Researcher: A tryptophan on one helix stands out at this site, with lysines and arginines nearby. The target is a PhoP family transcriptional regulator from Nocardioides, possibly just one domain.

Target sequence: MLKVQDVRLDPHERKVWRGDREIRLSRKEFDLLHALMARAGLVVTRAELMEDVWDTTFWTSSKTIDVHLGWLRRKLDDDPRKPRLITTLRGHGLRFETSAETT

Starting nanobody, numbered sequentially rather than by an antibody scheme: QVQLQESGGGLVQAGGSLRLSCAASGSISSIIEEDWDRQAPGKQRELVATIISGVYTPYADSVKGRFTISRDNAKNTVYLQMNSLKPEDTAVYYCNADIEDRGGDSSDYWGQGTQVTVSS

Structure prediction before any mutation:
Amino acid sequence: MLKVQDVRLDPHERKVWRGDREIRLSRKEFDLLHALMARAGLVVTRAELMEDVWDTTFWTSSKTIDVHLGWLRRKLDDDPRKPRLITTLRGHGLRFETSAETT
Amino acid sequence: QVQLQESGGGLVQAGGSLRLSCAASGSISSIIEEDWDRQAPGKQRELVATIISGVYTPYADSVKGRFTISRDNAKNTVYLQMNSLKPEDTAVYYCNADIEDRGGDSSDYWGQGTQVTVSS
Repeated sequence: MLKVQDVRLDPHERKVWRGDREIRLSRKEFDLLHALMARAGLVVTRAELMEDVWDTTFWTSSKTIDVHLGWLRRKLDDDPRKPRLITTLRGHGLRFETSAETT
Repeated sequence: QVQLQESGGGLVQAGGSLRLSCAASGSISSIIEEDWDRQAPGKQRELVATIISGVYTPYADSVKGRFTISRDNAKNTVYLQMNSLKPEDTAVYYCNADIEDRGGDSSDYWGQGTQVTVSS
């Protein structure tokens, strides 16, 4: 069981909660969230995410990350303009924040 | 509801080719991403190929250069062209799709699988 802020993720049951509410995720949304939460507070590069979630070390675009991140943020109620959970660091990667005081 | 149906599997000699199809039907607002996975006997299911928006197509390292994923948007059908087949490609192949339903929610759907057997 991973827990960061009010998000809980069970990797065995493949279940996710925001506070008391269970969140239903697709396979890619779950795997993306899991990869980020397992390394909460650290920048996870797009190369690491492509390998961890899409099982590839050779790719010409990581746009699939952004597509699934958009859905993940919507389902987690995380505002992409002022995110409290997942921050995009352009040119570097993504970070699951350990505190809601980020921007 | 959304249904996915694979077809095109079978028995082929090593070095041969097959084309798999996965047709999507039902209440589809849009298809977000489509994948082919495979599972060999006694092994874990593995991701083989992904297509998103018909443009970006990452492949697993084990099939790169031999397999091609493509899509017919009018038919909501994705294809996996498998060339230069090897005995280690023997598996049940599954399609998976991330689909936005008409209620505005995303969900993933799986087909029942199609058997590919490559003989030496």

Modeller: Every structure and outcome here is a computational estimate, and nothing has been measured.

Researcher: The first mutant combines Y56S, N96D and E100Y. In the binder's CDR2, Tyr56 lies against target Met50, Trp59, Ser61 and Thr64. In CDR3, Asn96 grazes target Arg27 and Glu100 rests on Trp71. True or false: these edits would favor binding.

Modeller: False; they are predicted to disfavor it. No reliable pose emerges, and the blame can't be assigned to any one edit.

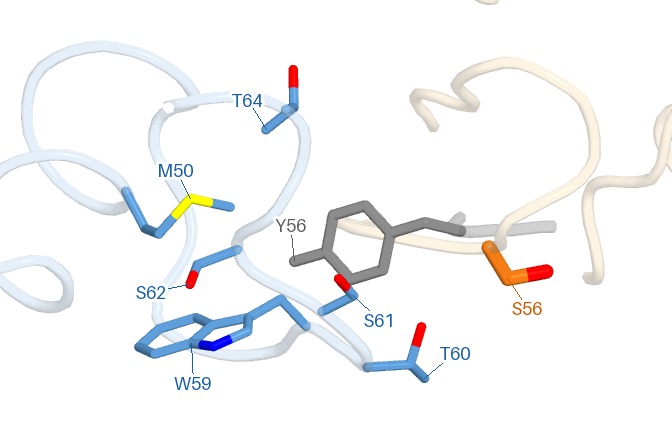
Y56S near target Met50, Trp59, Ser61 and Thr64, with the old side chain gray, the new one orange and target residues blue. The close-ups each come from a single predicted structure, whose polar contacts are dashed; the description keeps to bonds found in a majority of the models.

Researcher: Binder Thr50 in CDR2 touches target Trp54. In CDR3, Asp98 touches His68, while Ser106 hydrogen-bonds to Glu29 and Lys75. What's the outcome of T50E, D98Q and S106Y?

Modeller: A predicted reduction, again without a dependable pose. Added charge or bulk might be responsible, but the edits can't be separated.

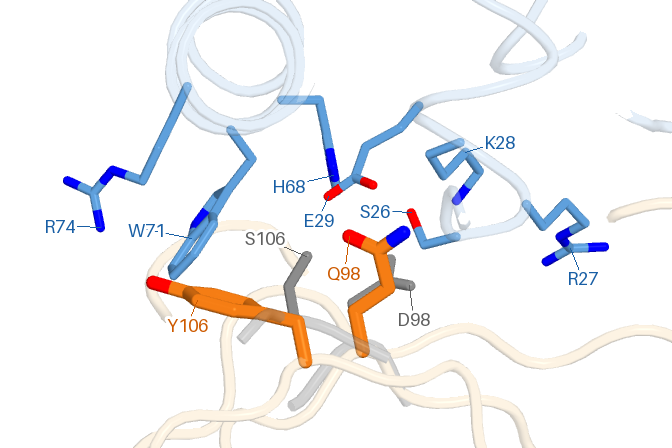
S106Y and D98Q, laid onto the earlier design's pose, near target Glu29, His68 and Trp71.

Researcher: Binder Glu33 in CDR1 forms a salt bridge with target Lys28 and hydrogen-bonds to Trp54, Thr64 and His68. What's the likely effect of E33V?

Modeller: Likely a loss in binding, and the pose becomes uncertain. Valine has no charge or polar group, so it presumably leaves those partners unsatisfied.

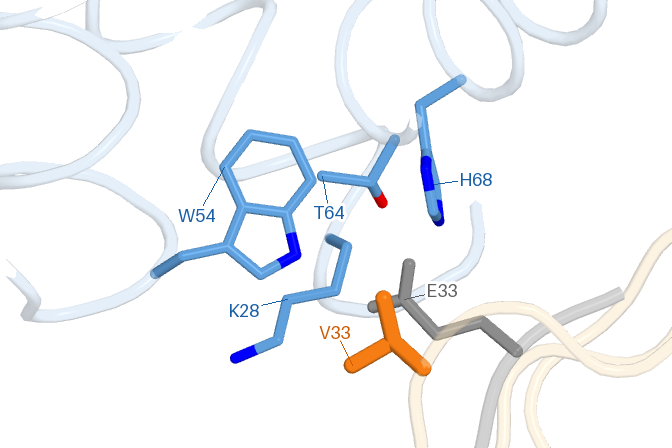
E33V among target Lys28, Trp54, Thr64 and His68.

Researcher: Binder Pro58 in CDR2 only brushes target Thr56. Assess whether P58I damages binding.

Modeller: It doesn't; predicted binding improves greatly, making this the running best. Ile58 nestles against target Met50, Trp54, Thr56 and Thr64, and binder Asp61 gains a backbone hydrogen bond with target Asp55. The branched side chain probably fills a largely hydrophobic patch that proline can't reach.

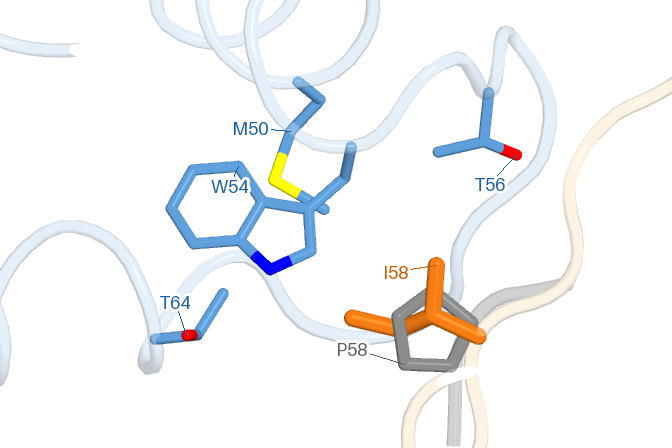
P58I beside target Met50, Trp54, Thr56 and Thr64.

Researcher: With Ile58 in place, binder Glu33 still pairs with target Lys28 and hydrogen-bonds to Thr64 and His68. True or false: relative to the running best, E33N would favor binding.

Modeller: False; it is predicted to disfavor binding strongly, leaving no trustworthy pose. Asparagine is polar but neutral and shorter, which suggests that the position needs charge, reach or both.

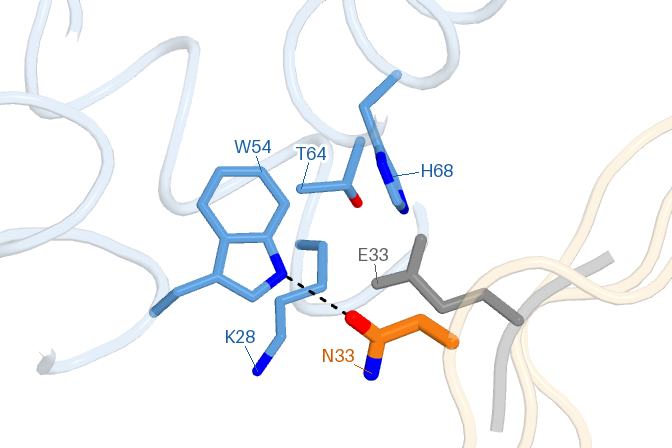
E33N with target Lys28, Trp54, Thr64 and His68.

Researcher: Binder Asn96 makes only glancing contact with target Arg27. What's the outcome of N96D alone?

Modeller: A reduction in modelled binding. Asp96 finds no lasting partner, while the binder's framework Arg45 ends up near target Arg27. That repulsion may contribute, and an acid near an arginine need not form a salt bridge.

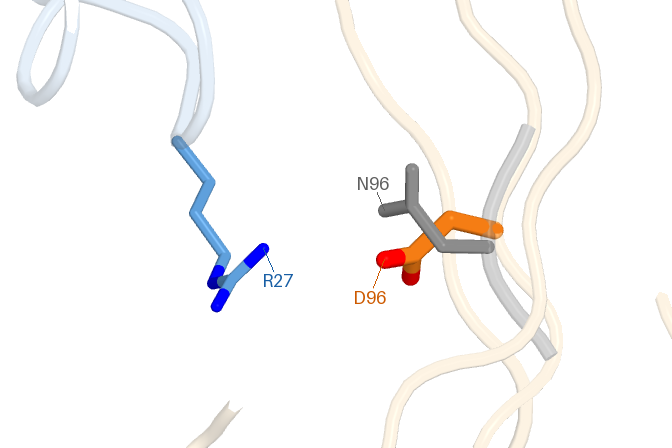
N96D near target Arg27.

Researcher: Binder Ile58 sits against target Met50, Trp54, Thr56 and Thr64. What's the likely effect of I58G?

Modeller: Likely a large loss. Gly58 merely skims target Trp59 and Thr60, and neighboring binder contacts with Asp55 and Thr56 lapse. Glycine, like proline, seems to leave the patch unfilled.

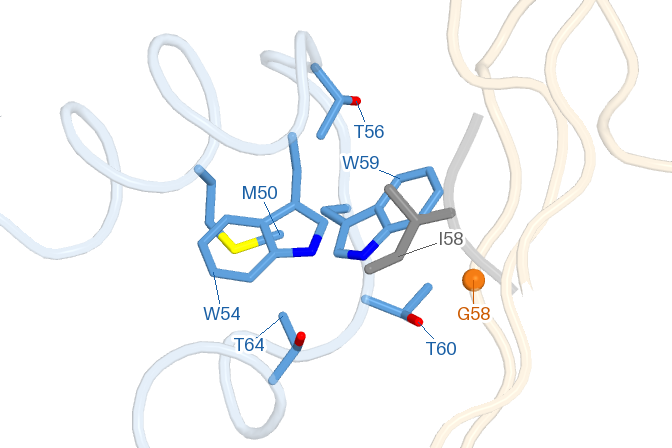
I58G with target Met50, Trp54, Thr56, Trp59, Thr60 and Thr64.

Researcher: In CDR1, binder Glu33 pairs with target Lys28, and Asp35 with both Arg27 and Lys28. Gly104 in CDR3 grazes Trp71 and Arg74. Assess whether E33D, D35H and G104S together damage binding.

Modeller: They do; predicted binding suffers badly, and no pose is convincing. Shortening one acid and removing another could undo the pairing with Arg27 and Lys28, though no edit is isolated.

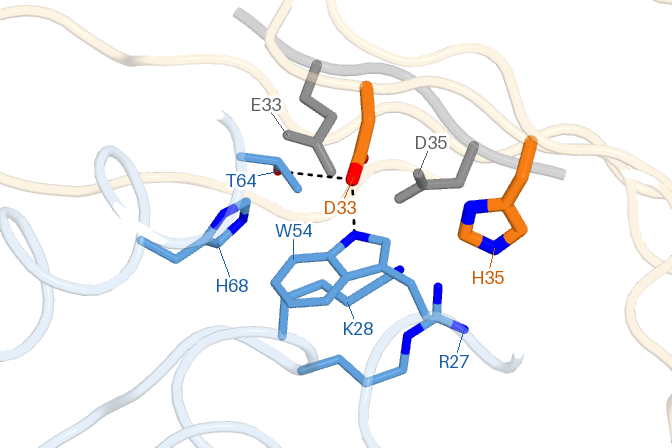
E33D and D35H near target Arg27, Lys28 and His68.

Researcher: Binder Asp98 now forms a salt bridge with target Lys28 and touches His68 and Trp71. True or false: D98E would favor binding.

Modeller: True, by prediction, and the running best now carries P58I and D98E. Glu98 hydrogen-bonds to target Ser26 and His68. Its extra methylene probably supplies the reach, outweighing the lost salt bridge and a close approach to the target's like-charged Glu29.

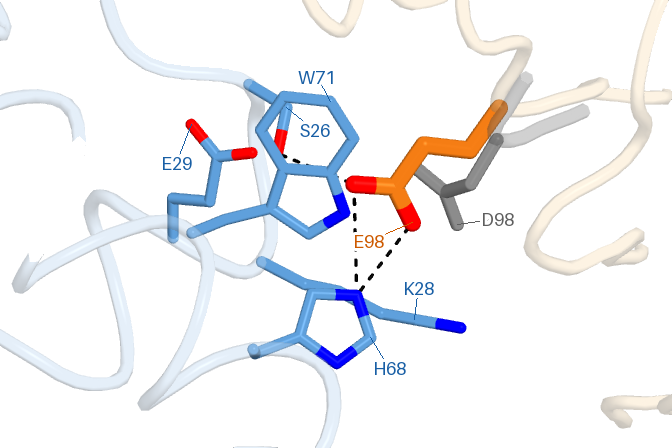
D98E among target Ser26, Lys28, Glu29, His68 and Trp71.

Researcher: Binder Glu100 lies against target Trp71. What's the outcome of E100W?

Modeller: A large predicted reduction. Trp100 still meets Trp71, but binder Ser106 loses touch with that ring and Ile58 with target Met50. The bulk may displace the binder, although the contacts don't fully explain so large a drop.

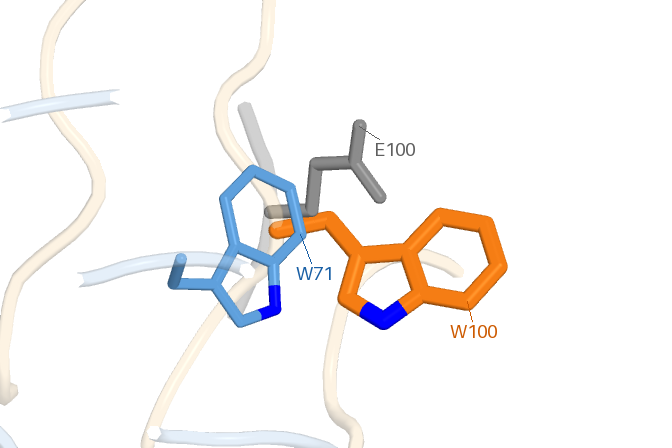
E100W against target Trp71.

Researcher: Binder Tyr56 hydrogen-bonds to the backbone of target Ser61, and Ile58 covers Met50, Trp54 and Thr56. Asp105 in CDR3 pairs with Arg24 and Lys75. What's the likely effect of Y56I, I58G and D105G?

Modeller: Likely a large loss, with no credible pose. I58G is costly alone and could account for it, so this says little about the others.

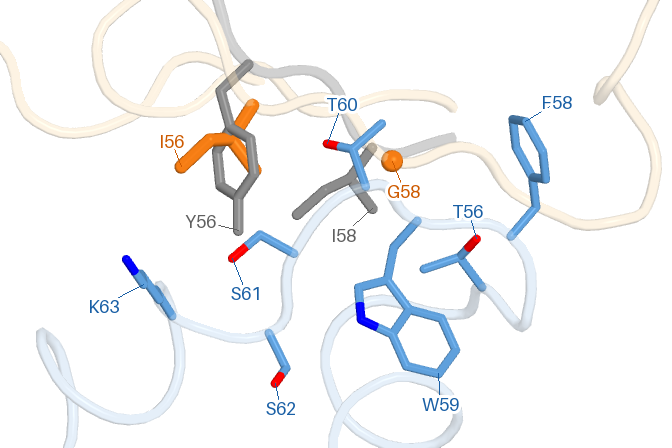
I58G and Y56I near target Thr56, Trp59, Thr60 and Ser61.

Researcher: Binder Ser106 touches target Trp71 and hydrogen-bonds to Glu29 and Lys75. Assess whether S106Q damages binding.

Modeller: It does; computed binding suffers. Gln106 keeps the same partners, but binder Asp105 loses its salt bridge with target Lys75. Perhaps the longer side chain shifts the loop, and a small one fits better.

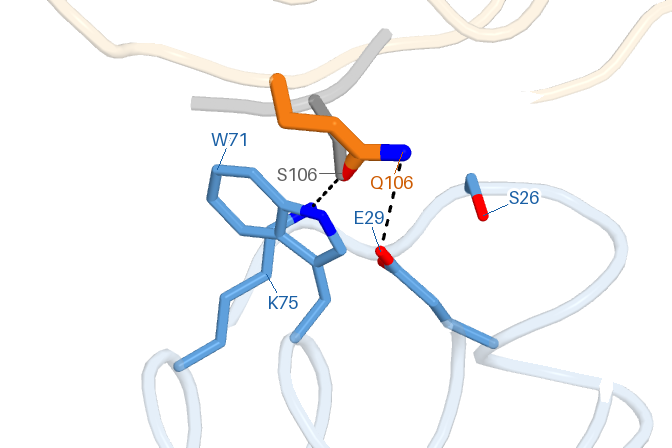
S106Q with target Glu29, Trp71 and Lys75.

Researcher: Binder Tyr56 leans on target Ser61 and bonds to its backbone. True or false: Y56G would favor binding.

Modeller: False; predicted binding is essentially unaffected, and the running best stands. Gly56 holds no steady contact, while binder Val55 picks up target Lys63. The ring appears dispensable in this design.

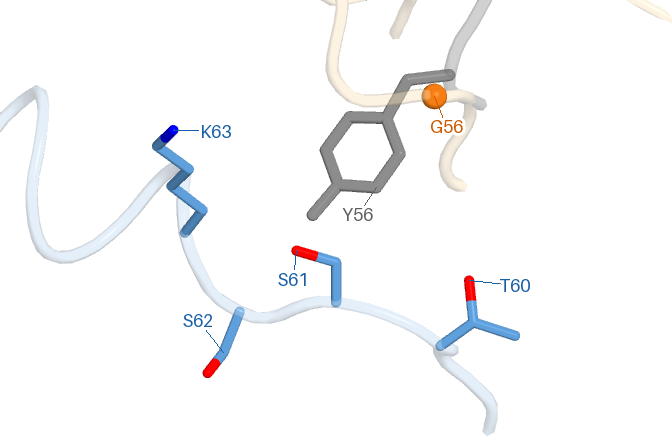
Y56G near target Thr60, Ser61 and Lys63.

Researcher: Binder Glu33 pairs with target Lys28, and Glu98 bonds to Ser26 and His68. Asp108 in CDR3 touches Ser26 and bonds to the Arg27 backbone. What's the outcome of E33K, E98D and D108E?

Modeller: A steep predicted reduction, without a reliable pose. A lysine facing target Lys28 should be repelled, and E98D undoes an earlier gain, but their shares are unknown.

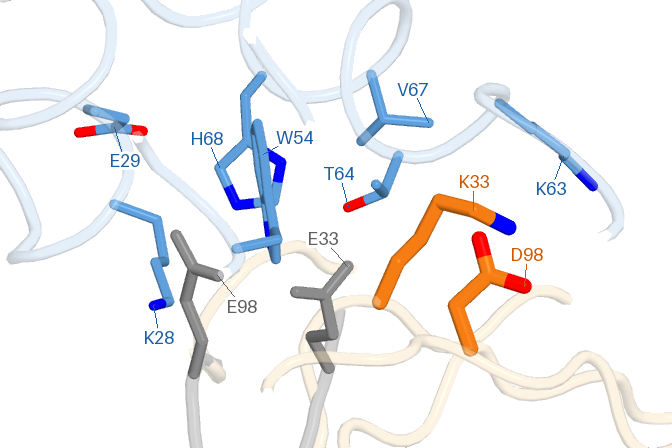
E33K and E98D near target Lys28, Glu29, Thr64 and His68.

Researcher: Binder Asp105 pairs with target Arg24 and Lys75, Ser106 bonds to Glu29 and Lys75, and Ser107 has no regular partner. What's the likely effect of D105E, S106W and S107T?

Modeller: Likely a loss. Thr107 gains a hydrogen bond to target Arg24, but Glu105 forms neither salt bridge. Trp106 lies against Trp71 and Lys75 without serine's side-chain hydrogen bonds. Those lost polar links may outweigh the additions.

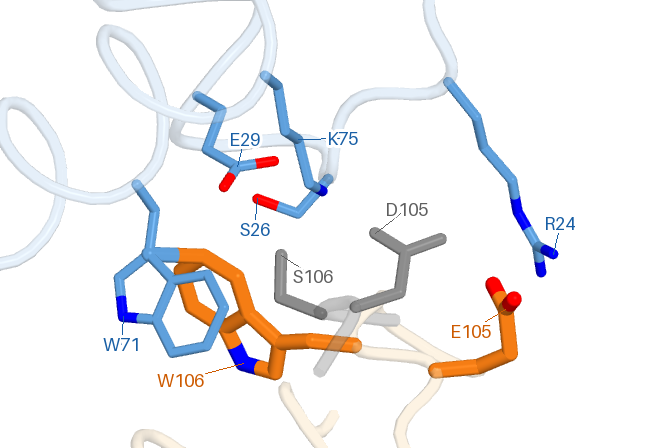
S106W and D105E with target Arg24, Glu29, Trp71 and Lys75.

Researcher: Binder Ile32 in CDR1 touches target Trp71. In CDR2, Tyr56 contacts Ser61, and the Tyr59 backbone bonds to Thr56. Assess whether I32W, Y56E and Y59N damage binding.

Modeller: They don't; modelled binding is stable, and the running best stays. Trp32 spans target Val67 and Trp71, Glu56 hardly reaches the target, and Asn59 keeps the backbone bond while touching Phe58. Gains may offset losses, including the bridge from binder Asp105 to Lys75.

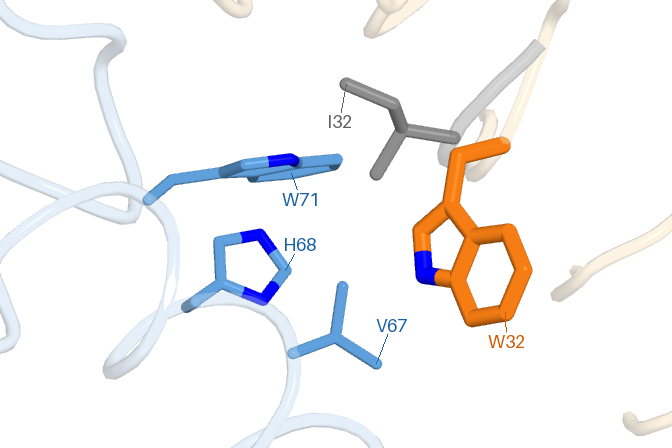
I32W beside target Val67, His68 and Trp71.

Researcher: Binder Glu98 hydrogen-bonds to target Ser26 and His68, close to Glu29. True or false: E98Y would favor binding.

Modeller: False; it is expected to disfavor binding. Tyr98 touches target Ser26, His68 and Trp71 and bonds to Glu29, but glutamate's hydrogen bonds are gone. An acid long enough to make them seems worth more than broad aromatic contact.

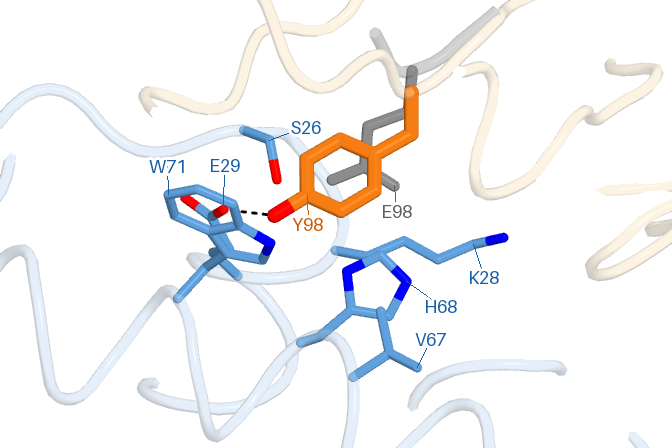
E98Y among target Ser26, Glu29, His68 and Trp71.

Researcher: Binder Tyr56 contacts target Ser61, Asp105 pairs with Arg24 and Lys75, and Asp108 meets Ser26 and the Arg27 backbone. What's the outcome of Y56N, D105L and D108E?

Modeller: A predicted improvement, and the running best takes all three. Asn56 has no steady partner, Leu105 rests against target Arg74, and Glu108 keeps the backbone bond while also lying along Arg27. Binder Glu98 gains a salt bridge with Lys28. Contact with the arginines' hydrocarbon stems may help, but no single edit can take the credit.

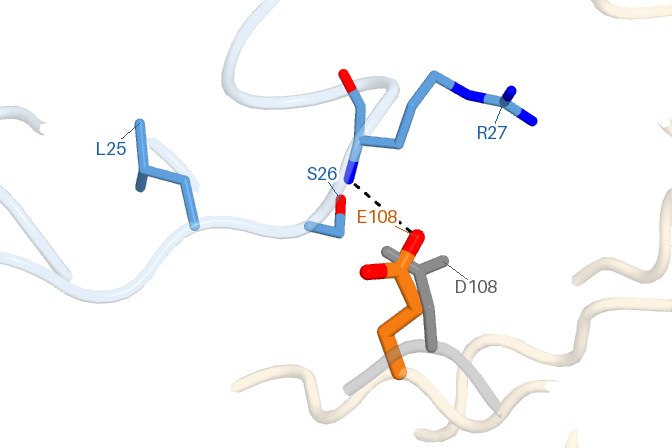
D108E beside target Leu25, Ser26 and Arg27.

Researcher: Which design is best overall?

Modeller: That one, with Y56N, P58I, D98E, D105L and D108E. Its modelled interface is confident, and its predicted binding is far better than the starting nanobody's.

Final sequence: QVQLQESGGGLVQAGGSLRLSCAASGSISSIIEEDWDRQAPGKQRELVATIISGVNTIYADSVKGRFTISRDNAKNTVYLQMNSLKPEDTAVYYCNAEIEDRGGLSSEYWGQGTQVTVSS

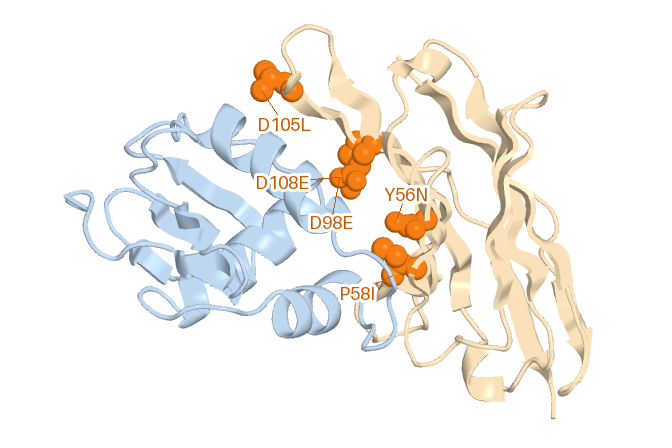
The final complex, with the target pale blue, the binder pale orange and side chains that differ from the start as orange spheres.

Researcher: What does this target want from a binder?

Modeller: The predictions favor a branched hydrophobic side chain at binder position 58, against target Met50 and Trp54, and acids facing the target's basic residues. Glutamate is preferred at 33, for Lys28, and at 98, for Ser26, His68 and Lys28. Binder Asp35 and framework Asp37 pair with Arg27, though neither is tested alone.

Around target Trp71, they favor keeping binder Glu100 and the small, polar Ser106. Leu105 and Glu108 are supported only as part of a combination, and position 56 looks tolerant once Ile58 is present. The predictions argue against losing the acid at 33, glycine at 58, aspartate at 96, tyrosine at 98, tryptophan at 100 and a larger side chain at 106.